# Engineering a nanobody against a DUF6984 family protein

The target was a DUF6984 family protein from Achromobacter, possibly a single domain of it. Its binding site spanned several strands and neighbouring loops, mixing aromatic and aliphatic side chains with many acidic ones.

Target sequence: MMRKLRAAEIGFLKKMIECSGCERKISWPLEDLLVEEMDDGDMGSLSFVSEKSCRALGEDIAKTEFFDKDGILVLVTLSLDNYGDLFEMDVWKTDFSRLIAFPIV

Starting nanobody sequence: QVQLVETGGGSVQAGDSLTLSCAASERISSAKGVGWYRQVPGKEREPVAALLVESGMTNYADSVEGRFTISRDNAKNTMYLRMSSLKPEDTAVYYCAAKYRNRYTGARLYWGQGTQVTVSS

In silico complex, binder last:
Amino acid sequence: MMRKLRAAEIGFLKKMIECSGCERKISWPLEDLLVEEMDDGDMGSLSFVSEKSCRALGEDIAKTEFFDKDGILVLVTLSLDNYGDLFEMDVWKTDFSRLIAFPIV
Amino acid sequence: QVQLVETGGGSVQAGDSLTLSCAASERISSAKGVGWYRQVPGKEREPVAALLVESGMTNYADSVEGRFTISRDNAKNTMYLRMSSLKPEDTAVYYCAAKYRNRYTGARLYWGQGTQVTVSS
Repeated sequence: MMRKLRAAEIGFLKKMIECSGCERKISWPLEDLLVEEMDDGDMGSLSFVSEKSCRALGEDIAKTEFFDKDGILVLVTLSLDNYGDLFEMDVWKTDFSRLIAFPIV
Repeated sequence: QVQLVETGGGSVQAGDSLTLSCAASERISSAKGVGWYRQVPGKEREPVAALLVESGMTNYADSVEGRFTISRDNAKNTMYLRMSSLKPEDTAVYYCAAKYRNRYTGARLYWGQGTQVTVSS
């Protein structure tokens, strides 16, 4: 179901965007965005909600990795849609287990 | 849209081997990763084995490491779980899963209908 970003998600996203140098590509405050949690085994992936028609995956603007609290490698890709709005934060814990926590940044 | 179909489940005795197969409707070589989960009634699905397609890296649950092997055959669009030294605790419904990236939906995890594995002592 649709929800706003949690504080930990906002902090992590801000850090990803800052490290990638792509601040100018984000037109909306993260605090105002709506997301849906993906059905991915609770790995933490988010789809960004949009009302625009013919929406499609566009550019990957940031990639990072971190180790979860259990030591498992997690791969994260942030992408825009074809309109330049945030599309997806793909969080892939590499043993397919659920994400314990985003790192504190 | 992506369909995964498990086969090879059945009843065996402790110490036996069994290989599960999972046929995919999309090319396995195009997946980001593939894996196997299992579920005992009344408990949540738990990951068992994973294979990252690009790197070939594998991950196993502690309870199966050294006994189970995940593999794939890209030409047959099939992934496998070879299970050896089976224990009664391995009794579960086994699901294959695959993570694909679609230009309209983004990254999605798909799973099959499951196949029962029963290990008698």

All structures and binding outcomes described here were computed predictions, not experimental findings. Numbering is sequential along each chain and follows no antibody scheme. Target residues are always labelled as such, and all others belong to the nanobody.

In the starting design, Tyr37, Pro47, Ala50 and Leu109 surrounded target Phe96, while Lys32, Leu52 and Lys99 lay against target Trp92. Both lysines formed salt bridges with target Asp90, and Arg101 formed one with target Asp60. Each design was built on the running best, initially this starting nanobody, and compared with it.

## Design 1: Tyr104 to Glu

With Tyr104 changed to Glu, predicted binding appeared essentially unaffected. The CDR3 tyrosine had rested on target Ala56, whereas glutamate only grazed target Arg55 and Phe87. The ring therefore seemed to contribute little. The substitution was not kept.

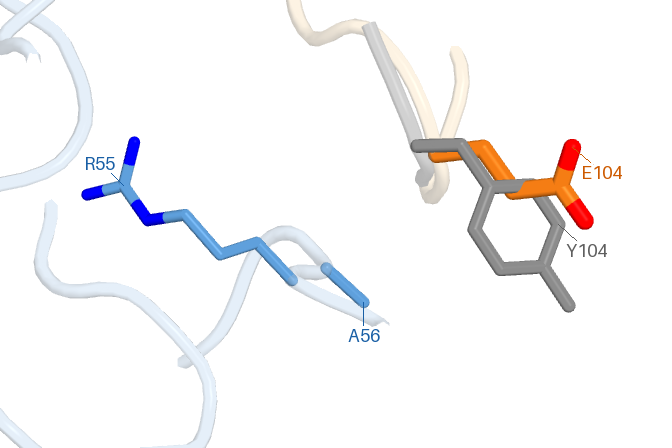
Tyr104 to Glu, with the old side chain gray, the new one orange, and target Arg55 and Ala56 blue. Throughout, dashed lines are the polar contacts of just the one model drawn; the text goes by what most predictions agree on, which may be fewer bonds.

## Design 2: Thr105 to Val

Given Thr105 to Val, the variant was expected to roughly equal the running best in binding. Both CDR3 side chains merely brushed target Phe87 and Glu88, which probably made exchanging a hydroxyl for a methyl unimportant. Thr105 stayed.

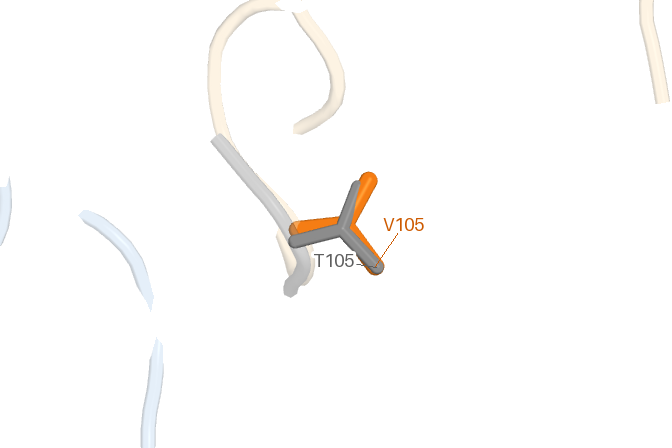
Thr105 to Val, with no target residue near enough to draw.

## Design 3: Leu52 to Arg

Incorporating Leu52 to Arg was predicted to boost affinity. In CDR2, leucine had touched target Trp92 and Thr94; arginine lay against target Leu75 and Trp92, while Asn59 lost its hydrogen bond to the backbone of target Thr94. A long, positively charged side chain may have suited an aromatic ring on an acidic surface. This design became the running best.

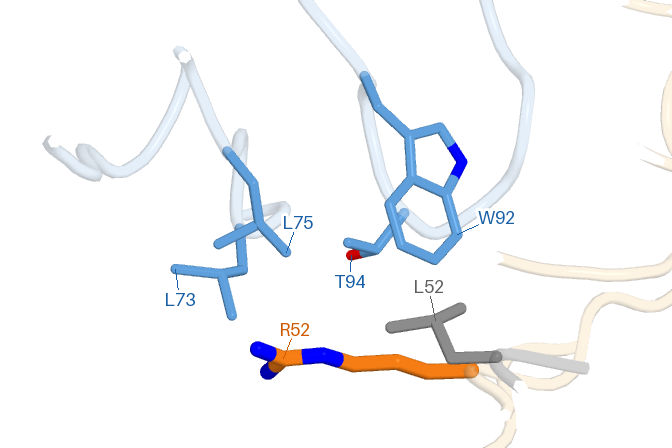
Leu52 to Arg beside target Leu73, Leu75, Trp92 and Thr94.

## Design 4: Gly33 to Val and Arg52 to Val

Relative to the running best, the variant with Gly33 to Val and Arg52 to Val was predicted to bind far worse. Val33 in CDR1 pressed against target Trp92 and Phe96, which glycine had scarcely reached. Val52 kept contact with target Trp92 but not target Leu75, and Lys99 left target Trp92 for polar contacts. Crowding or the missing arginine could have been responsible, and both substitutions were discarded.

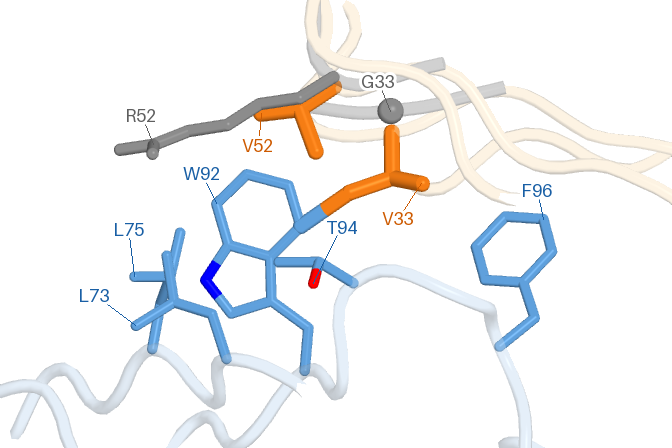
Arg52 to Val and Gly33 to Val near target Leu75, Trp92 and Phe96.

## Design 5: Lys32 to Val, Asn59 to Met and Arg103 to Phe

For predicted binding, combining Lys32 to Val, Asn59 to Met and Arg103 to Phe was strongly detrimental. Val32 gave up the salt bridge to target Asp90, and Phe103 lost the backbone hydrogen bond with target Leu57. Met59 added contacts with target Ile72 and Thr94, apparently too little to compensate. None was kept.

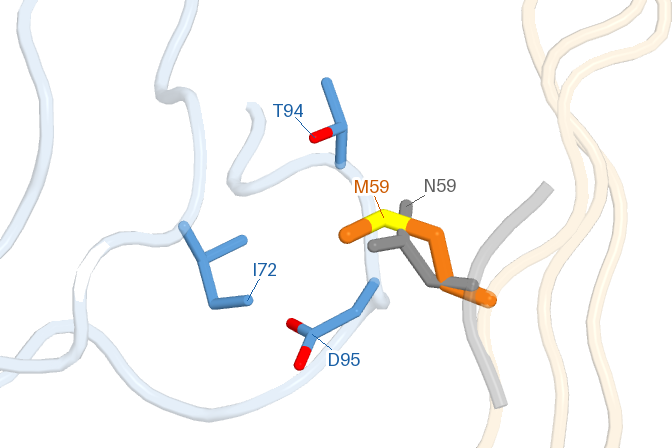
Asn59 to Met beside target Ile72, Thr94 and Asp95.

## Design 6: Arg101 to Asn

The binder with Arg101 to Asn was predicted to underperform the running best by a wide margin. Arginine had extended from CDR3 across target Leu57 to pair with target Asp60. The shorter, neutral asparagine made no stable contact, suggesting that reach, charge or both mattered here. Arg101 stayed.

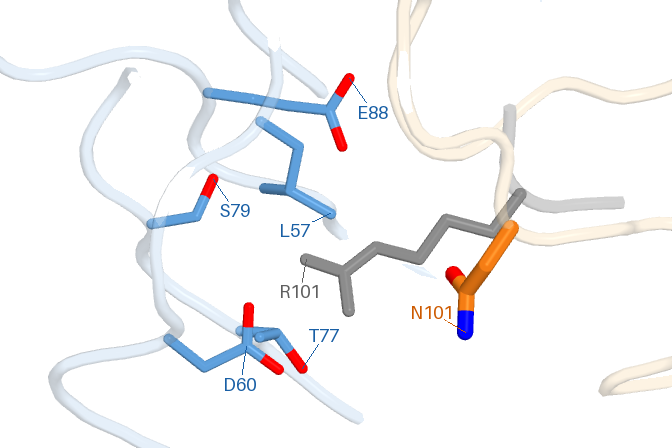
Arg101 to Asn near target Leu57, Asp60 and Glu88.

## Design 7: Gly35 to Trp

In the presence of Gly35 to Trp, modelled binding appeared greatly diminished. The new CDR1 ring met target Trp92 and Phe96, but Lys32 lost contact with target Trp92, and Glu44 lost its salt bridge to target Arg98. Although other salt bridges formed, the added bulk probably disturbed an already close fit. Gly35 stayed.

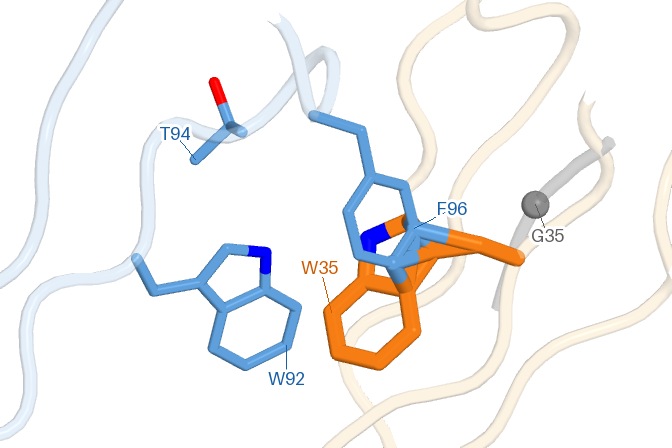
Gly35 to Trp beside target Trp92, Thr94 and Phe96.

## Design 8: Arg52 to Val, Asn59 to Arg and Arg103 to Lys

Given Arg52 to Val, Asn59 to Arg and Arg103 to Lys, binding was expected to fall short of the running best. Arg59 still touched target Asp95, and Lys103 preserved the backbone bond with target Leu57. Val52 contacted target Thr94 in place of target Leu75, making it a plausible but unisolated cause. All three were dropped.

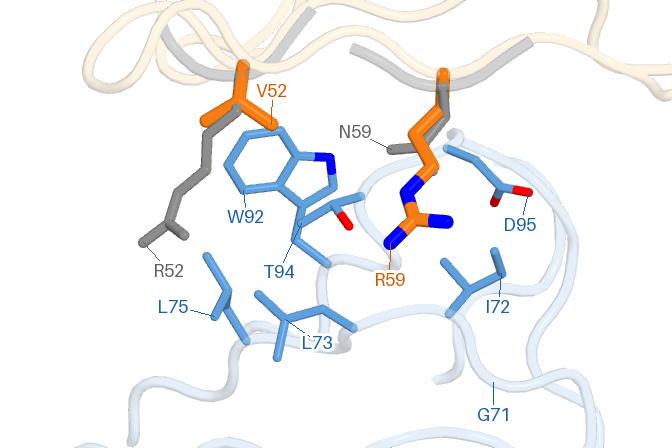
Arg52 to Val and Asn59 to Arg near target Leu75, Trp92, Thr94 and Asp95.

## Design 9: Lys32 to Arg, Gly33 to Val and Gly106 to Arg

Incorporating Lys32 to Arg, Gly33 to Val and Gly106 to Arg was predicted to reduce affinity sharply. Arg32 retained the salt bridge to target Asp90. Val33 met target Trp92 and Phe96, while Lys99 lost its hold on that tryptophan. In CDR3, Arg106 reached target Met38, Ser47 and Phe87 but brought its positive charge near target Arg55. Repulsion and crowding may both have contributed, and the design was set aside.

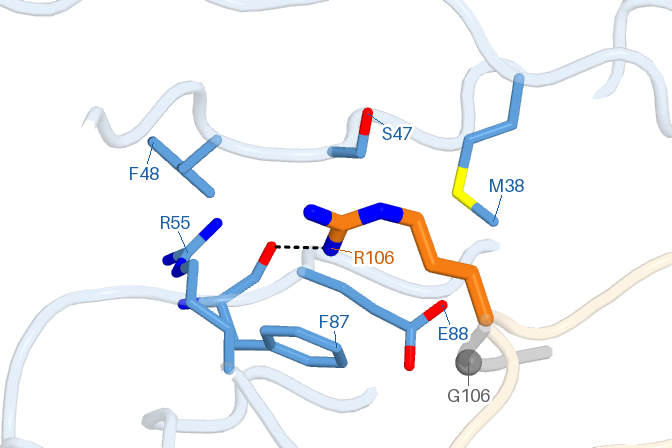
Gly106 to Arg among target Met38, Ser47, Arg55 and Phe87.

## Design 10: Gly33 to Val and Gly35 to Val

Relative to the running best, Gly33 to Val with Gly35 to Val gave weaker predicted binding. Both valines settled against target Phe96, but Tyr37 no longer packed against that ring, and Lys32 lost contact with target Asp90 and Trp92. The new side chains seemed to displace existing interactions, and neither was kept.

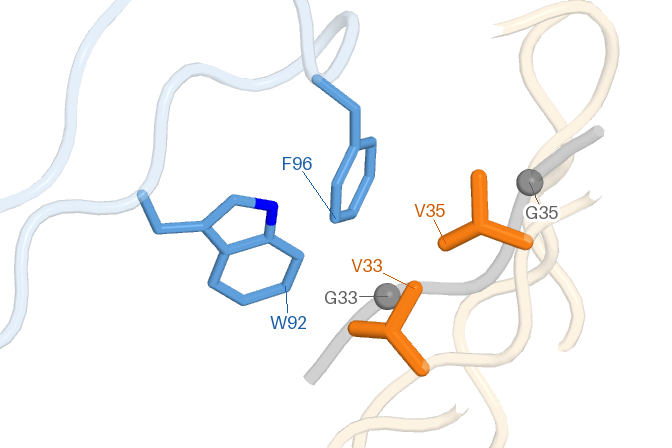
Gly33 to Val and Gly35 to Val beside target Trp92 and Phe96.

## Design 11: Tyr104 to Arg

As far as predicted binding went, Tyr104 to Arg was about neutral. Arginine traded the packing against target Ala56 for glancing contacts nearby. Since opposite charges had now fared alike, this position was probably peripheral. The running best was unchanged.

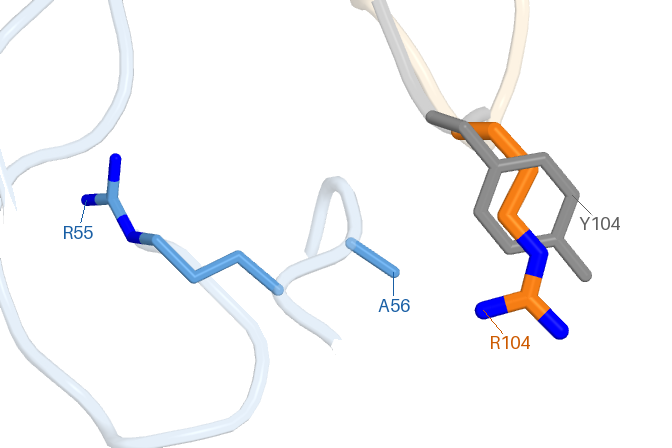
Tyr104 to Arg near target Arg55 and Ala56.

## Design 12: Arg103 to Leu and Arg108 to Tyr

The binder with Arg103 to Leu and Arg108 to Tyr was predicted to fall far below the running best. Leu103 kept the backbone bond with target Leu57, and position 108 made only faint contact before and after. Elsewhere, Pro47 parted from target Phe96 while Lys99 gained contacts. These shifts did not clearly explain the loss, though removing two positive charges near an acidic surface may have mattered. Both arginines stayed.

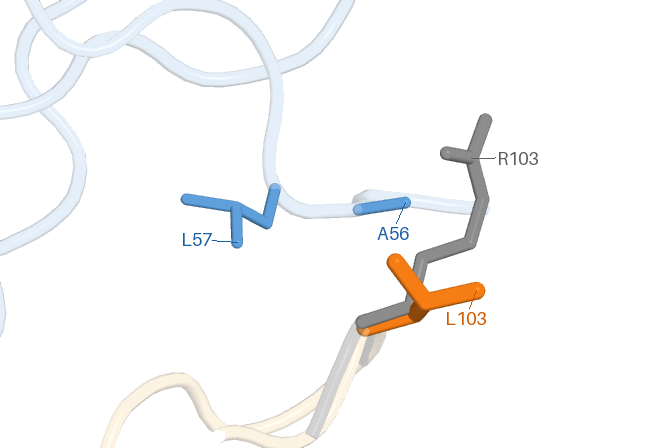
Arg103 to Leu beside target Ala56 and Leu57.

## Design 13: Ala50 to Asn and Leu109 to Tyr

In the presence of Ala50 to Asn and Leu109 to Tyr, computed binding appeared much weaker. Tyr109 gained hydrogen bonds to target Asp90 and the backbone of target Val91, but positions 47, 50 and 109 all lost their packing around target Phe96. Dismantling this hydrophobic cluster probably outweighed the polar gains. The pair was discarded.

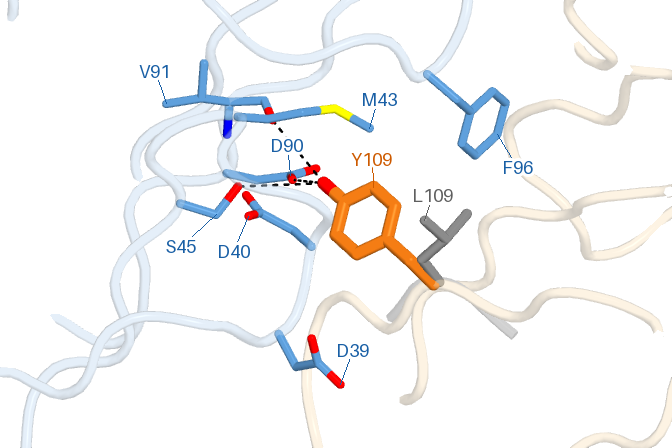
Leu109 to Tyr among target Asp40, Met43, Asp90, Val91 and Phe96.

## Design 14: Asn102 to Ser and Ala107 to Thr

Given Asn102 to Ser and Ala107 to Thr, the variant was expected to surpass the running best in binding. Thr107 kept alanine's backbone hydrogen bond to target Glu88 and added another through its hydroxyl, while Ser102, like asparagine, only skimmed target Leu57. Nearby in CDR3, Arg101 gained a hydrogen bond to target Ser79 and Arg108 met target Met38. Neither substitution was tested alone, and both entered the running best.

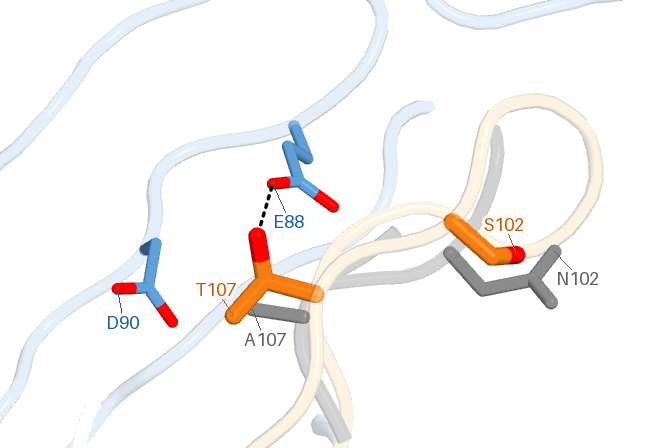
Ala107 to Thr and Asn102 to Ser, with target Glu88 and Asp90.

## Design 15: Val34 to Ile, Asn59 to Ser and Tyr104 to Gln

Incorporating Val34 to Ile, Asn59 to Ser and Tyr104 to Gln was predicted to raise affinity. Ile34 in CDR1 remained at the fringe of target Phe96, and Ser59 in CDR2 still touched target Asp95. Gln104 relinquished target Ala56, and Lys32 lost its salt bridge to target Asp90. The contacts did not explain the gain, but all three substitutions were carried forward.

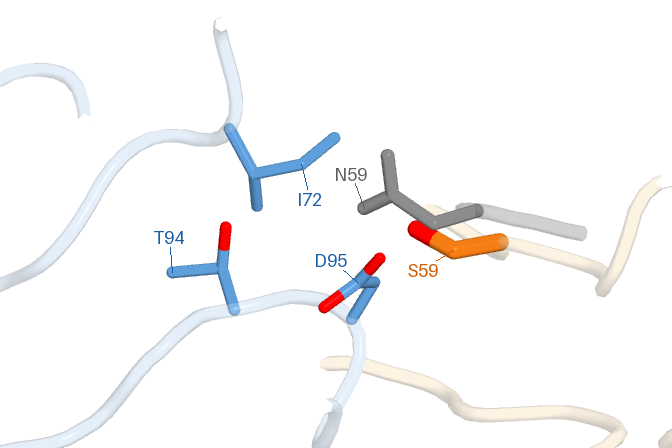
Asn59 to Ser near target Ile72, Thr94 and Asp95.

## Design 16: Gly106 to Met

Relative to the running best, the Gly106 to Met variant was predicted to bind far worse. Methionine lodged against target Met38, Ser47, Phe87 and Glu88, while framework Trp111 lost a hydrogen bond to the backbone of target Asp39. As with arginine here, more contact accompanied a poorer result, suggesting that the loop needed glycine's small size or flexibility. Gly106 stayed.

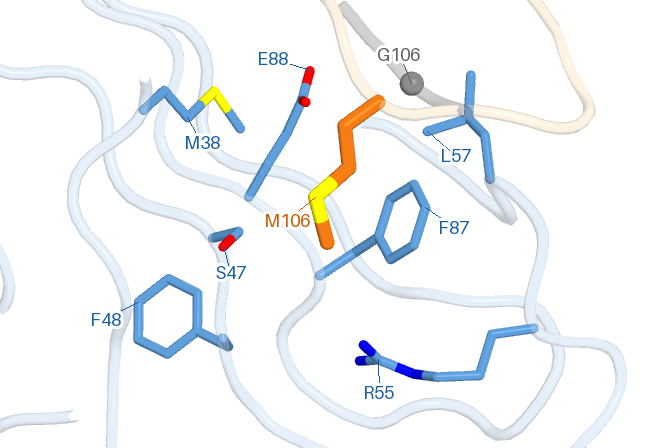
Gly106 to Met among target Met38, Ser47, Phe87 and Glu88.

## Design 17: Arg52 to Leu and Thr107 to Tyr

For modelled binding, Arg52 to Leu with Thr107 to Tyr was highly detrimental. Leu52 still touched target Trp92 and Thr94 but reversed an earlier favorable substitution. Tyr107 lost the side-chain hydrogen bond to target Glu88, and Trp111 withdrew from target Asp39 and Gly41. Either substitution could have contributed, and neither was kept.

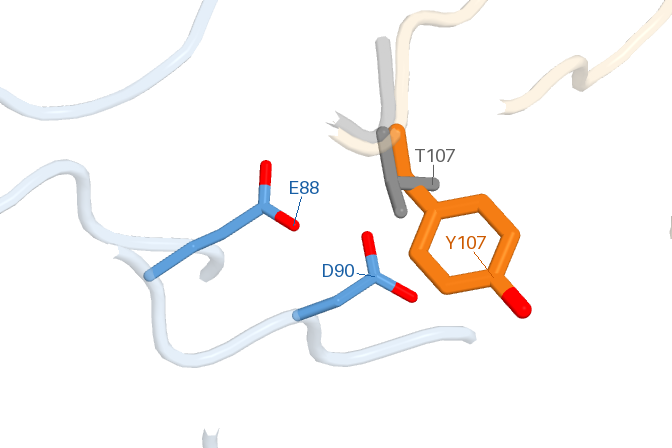
Thr107 to Tyr beside target Glu88 and Asp90.

## Design 18: Ser102 to Ile

The binder with Ser102 to Ile was predicted to roughly match the running best. Isoleucine, like serine, hardly reached target Leu57, so its hydrophobic bulk probably had little to engage. Ser102 stayed.

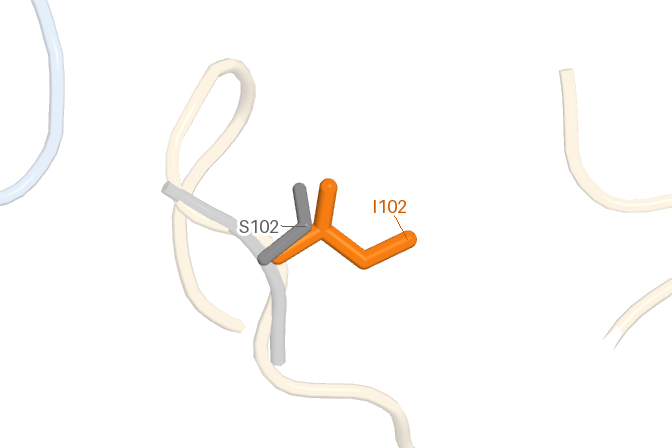
Ser102 to Ile, with no target residue close enough to show.

## Design 19: Arg101 to Lys

With Arg101 changed to Lys, predicted binding appeared largely unaffected. Lysine preserved both the contact with target Leu57 and the salt bridge to target Asp60. Set against the asparagine result, this suggested that either long, positive side chain could serve. Arg101 stayed.

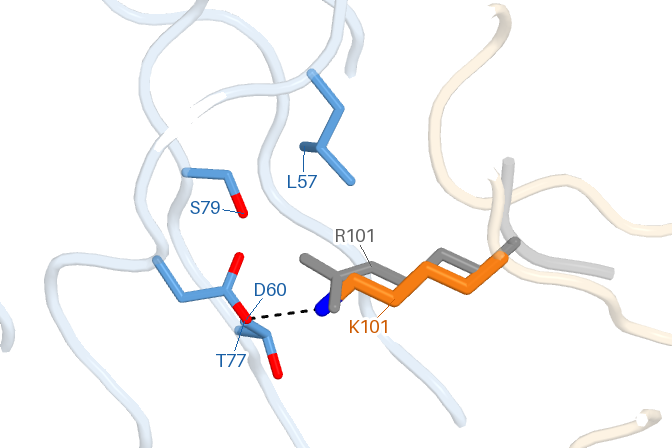
Arg101 to Lys near target Leu57, Asp60, Thr77 and Ser79.

## The resulting nanobody

Design 15 was the overall best and was predicted to bind far better than the start. It carried Val34 to Ile, Leu52 to Arg, Asn59 to Ser, Asn102 to Ser, Tyr104 to Gln and Ala107 to Thr.

Final sequence: QVQLVETGGGSVQAGDSLTLSCAASERISSAKGIGWYRQVPGKEREPVAALRVESGMTSYADSVEGRFTISRDNAKNTMYLRMSSLKPEDTAVYYCAAKYRSRQTGTRLYWGQGTQVTVSS

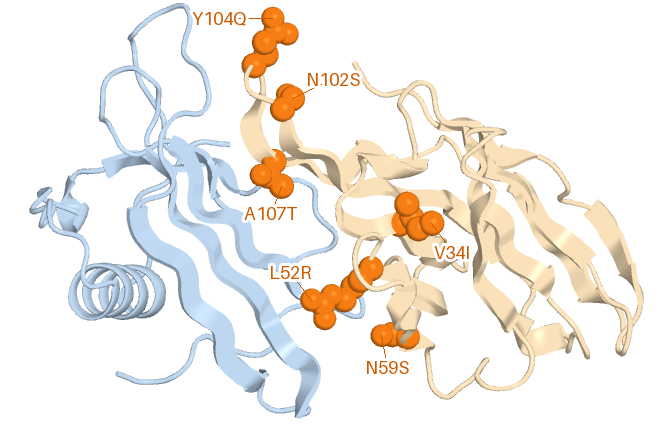
The final complex, with the target pale blue, the nanobody pale orange and the substituted side chains as orange spheres.

## What this target wanted from a binder

The predictions favored a snug hydrophobic cradle of Tyr37, Pro47, Ala50 and Leu109 around target Phe96, with the long, positive Lys32, Arg52 and Lys99 against target Trp92. They also favored partners for the acidic residues: Lys99 for target Asp90, arginine or lysine at 101 for target Asp60 and, less certainly, Thr107 and Arg108 for target Glu88. Arg103 held target Leu57 through its backbone, while positions 102, 104 and 105 tolerated the substitutions tried.

The predictions disfavored bulk at Gly35 and Gly106, and possibly at Gly33, which was changed only in combination. Designs that opened the cradle or lowered the nanobody's positive charge by removing basic residues also fared poorly. Added contacts often failed to make up for the interactions they displaced.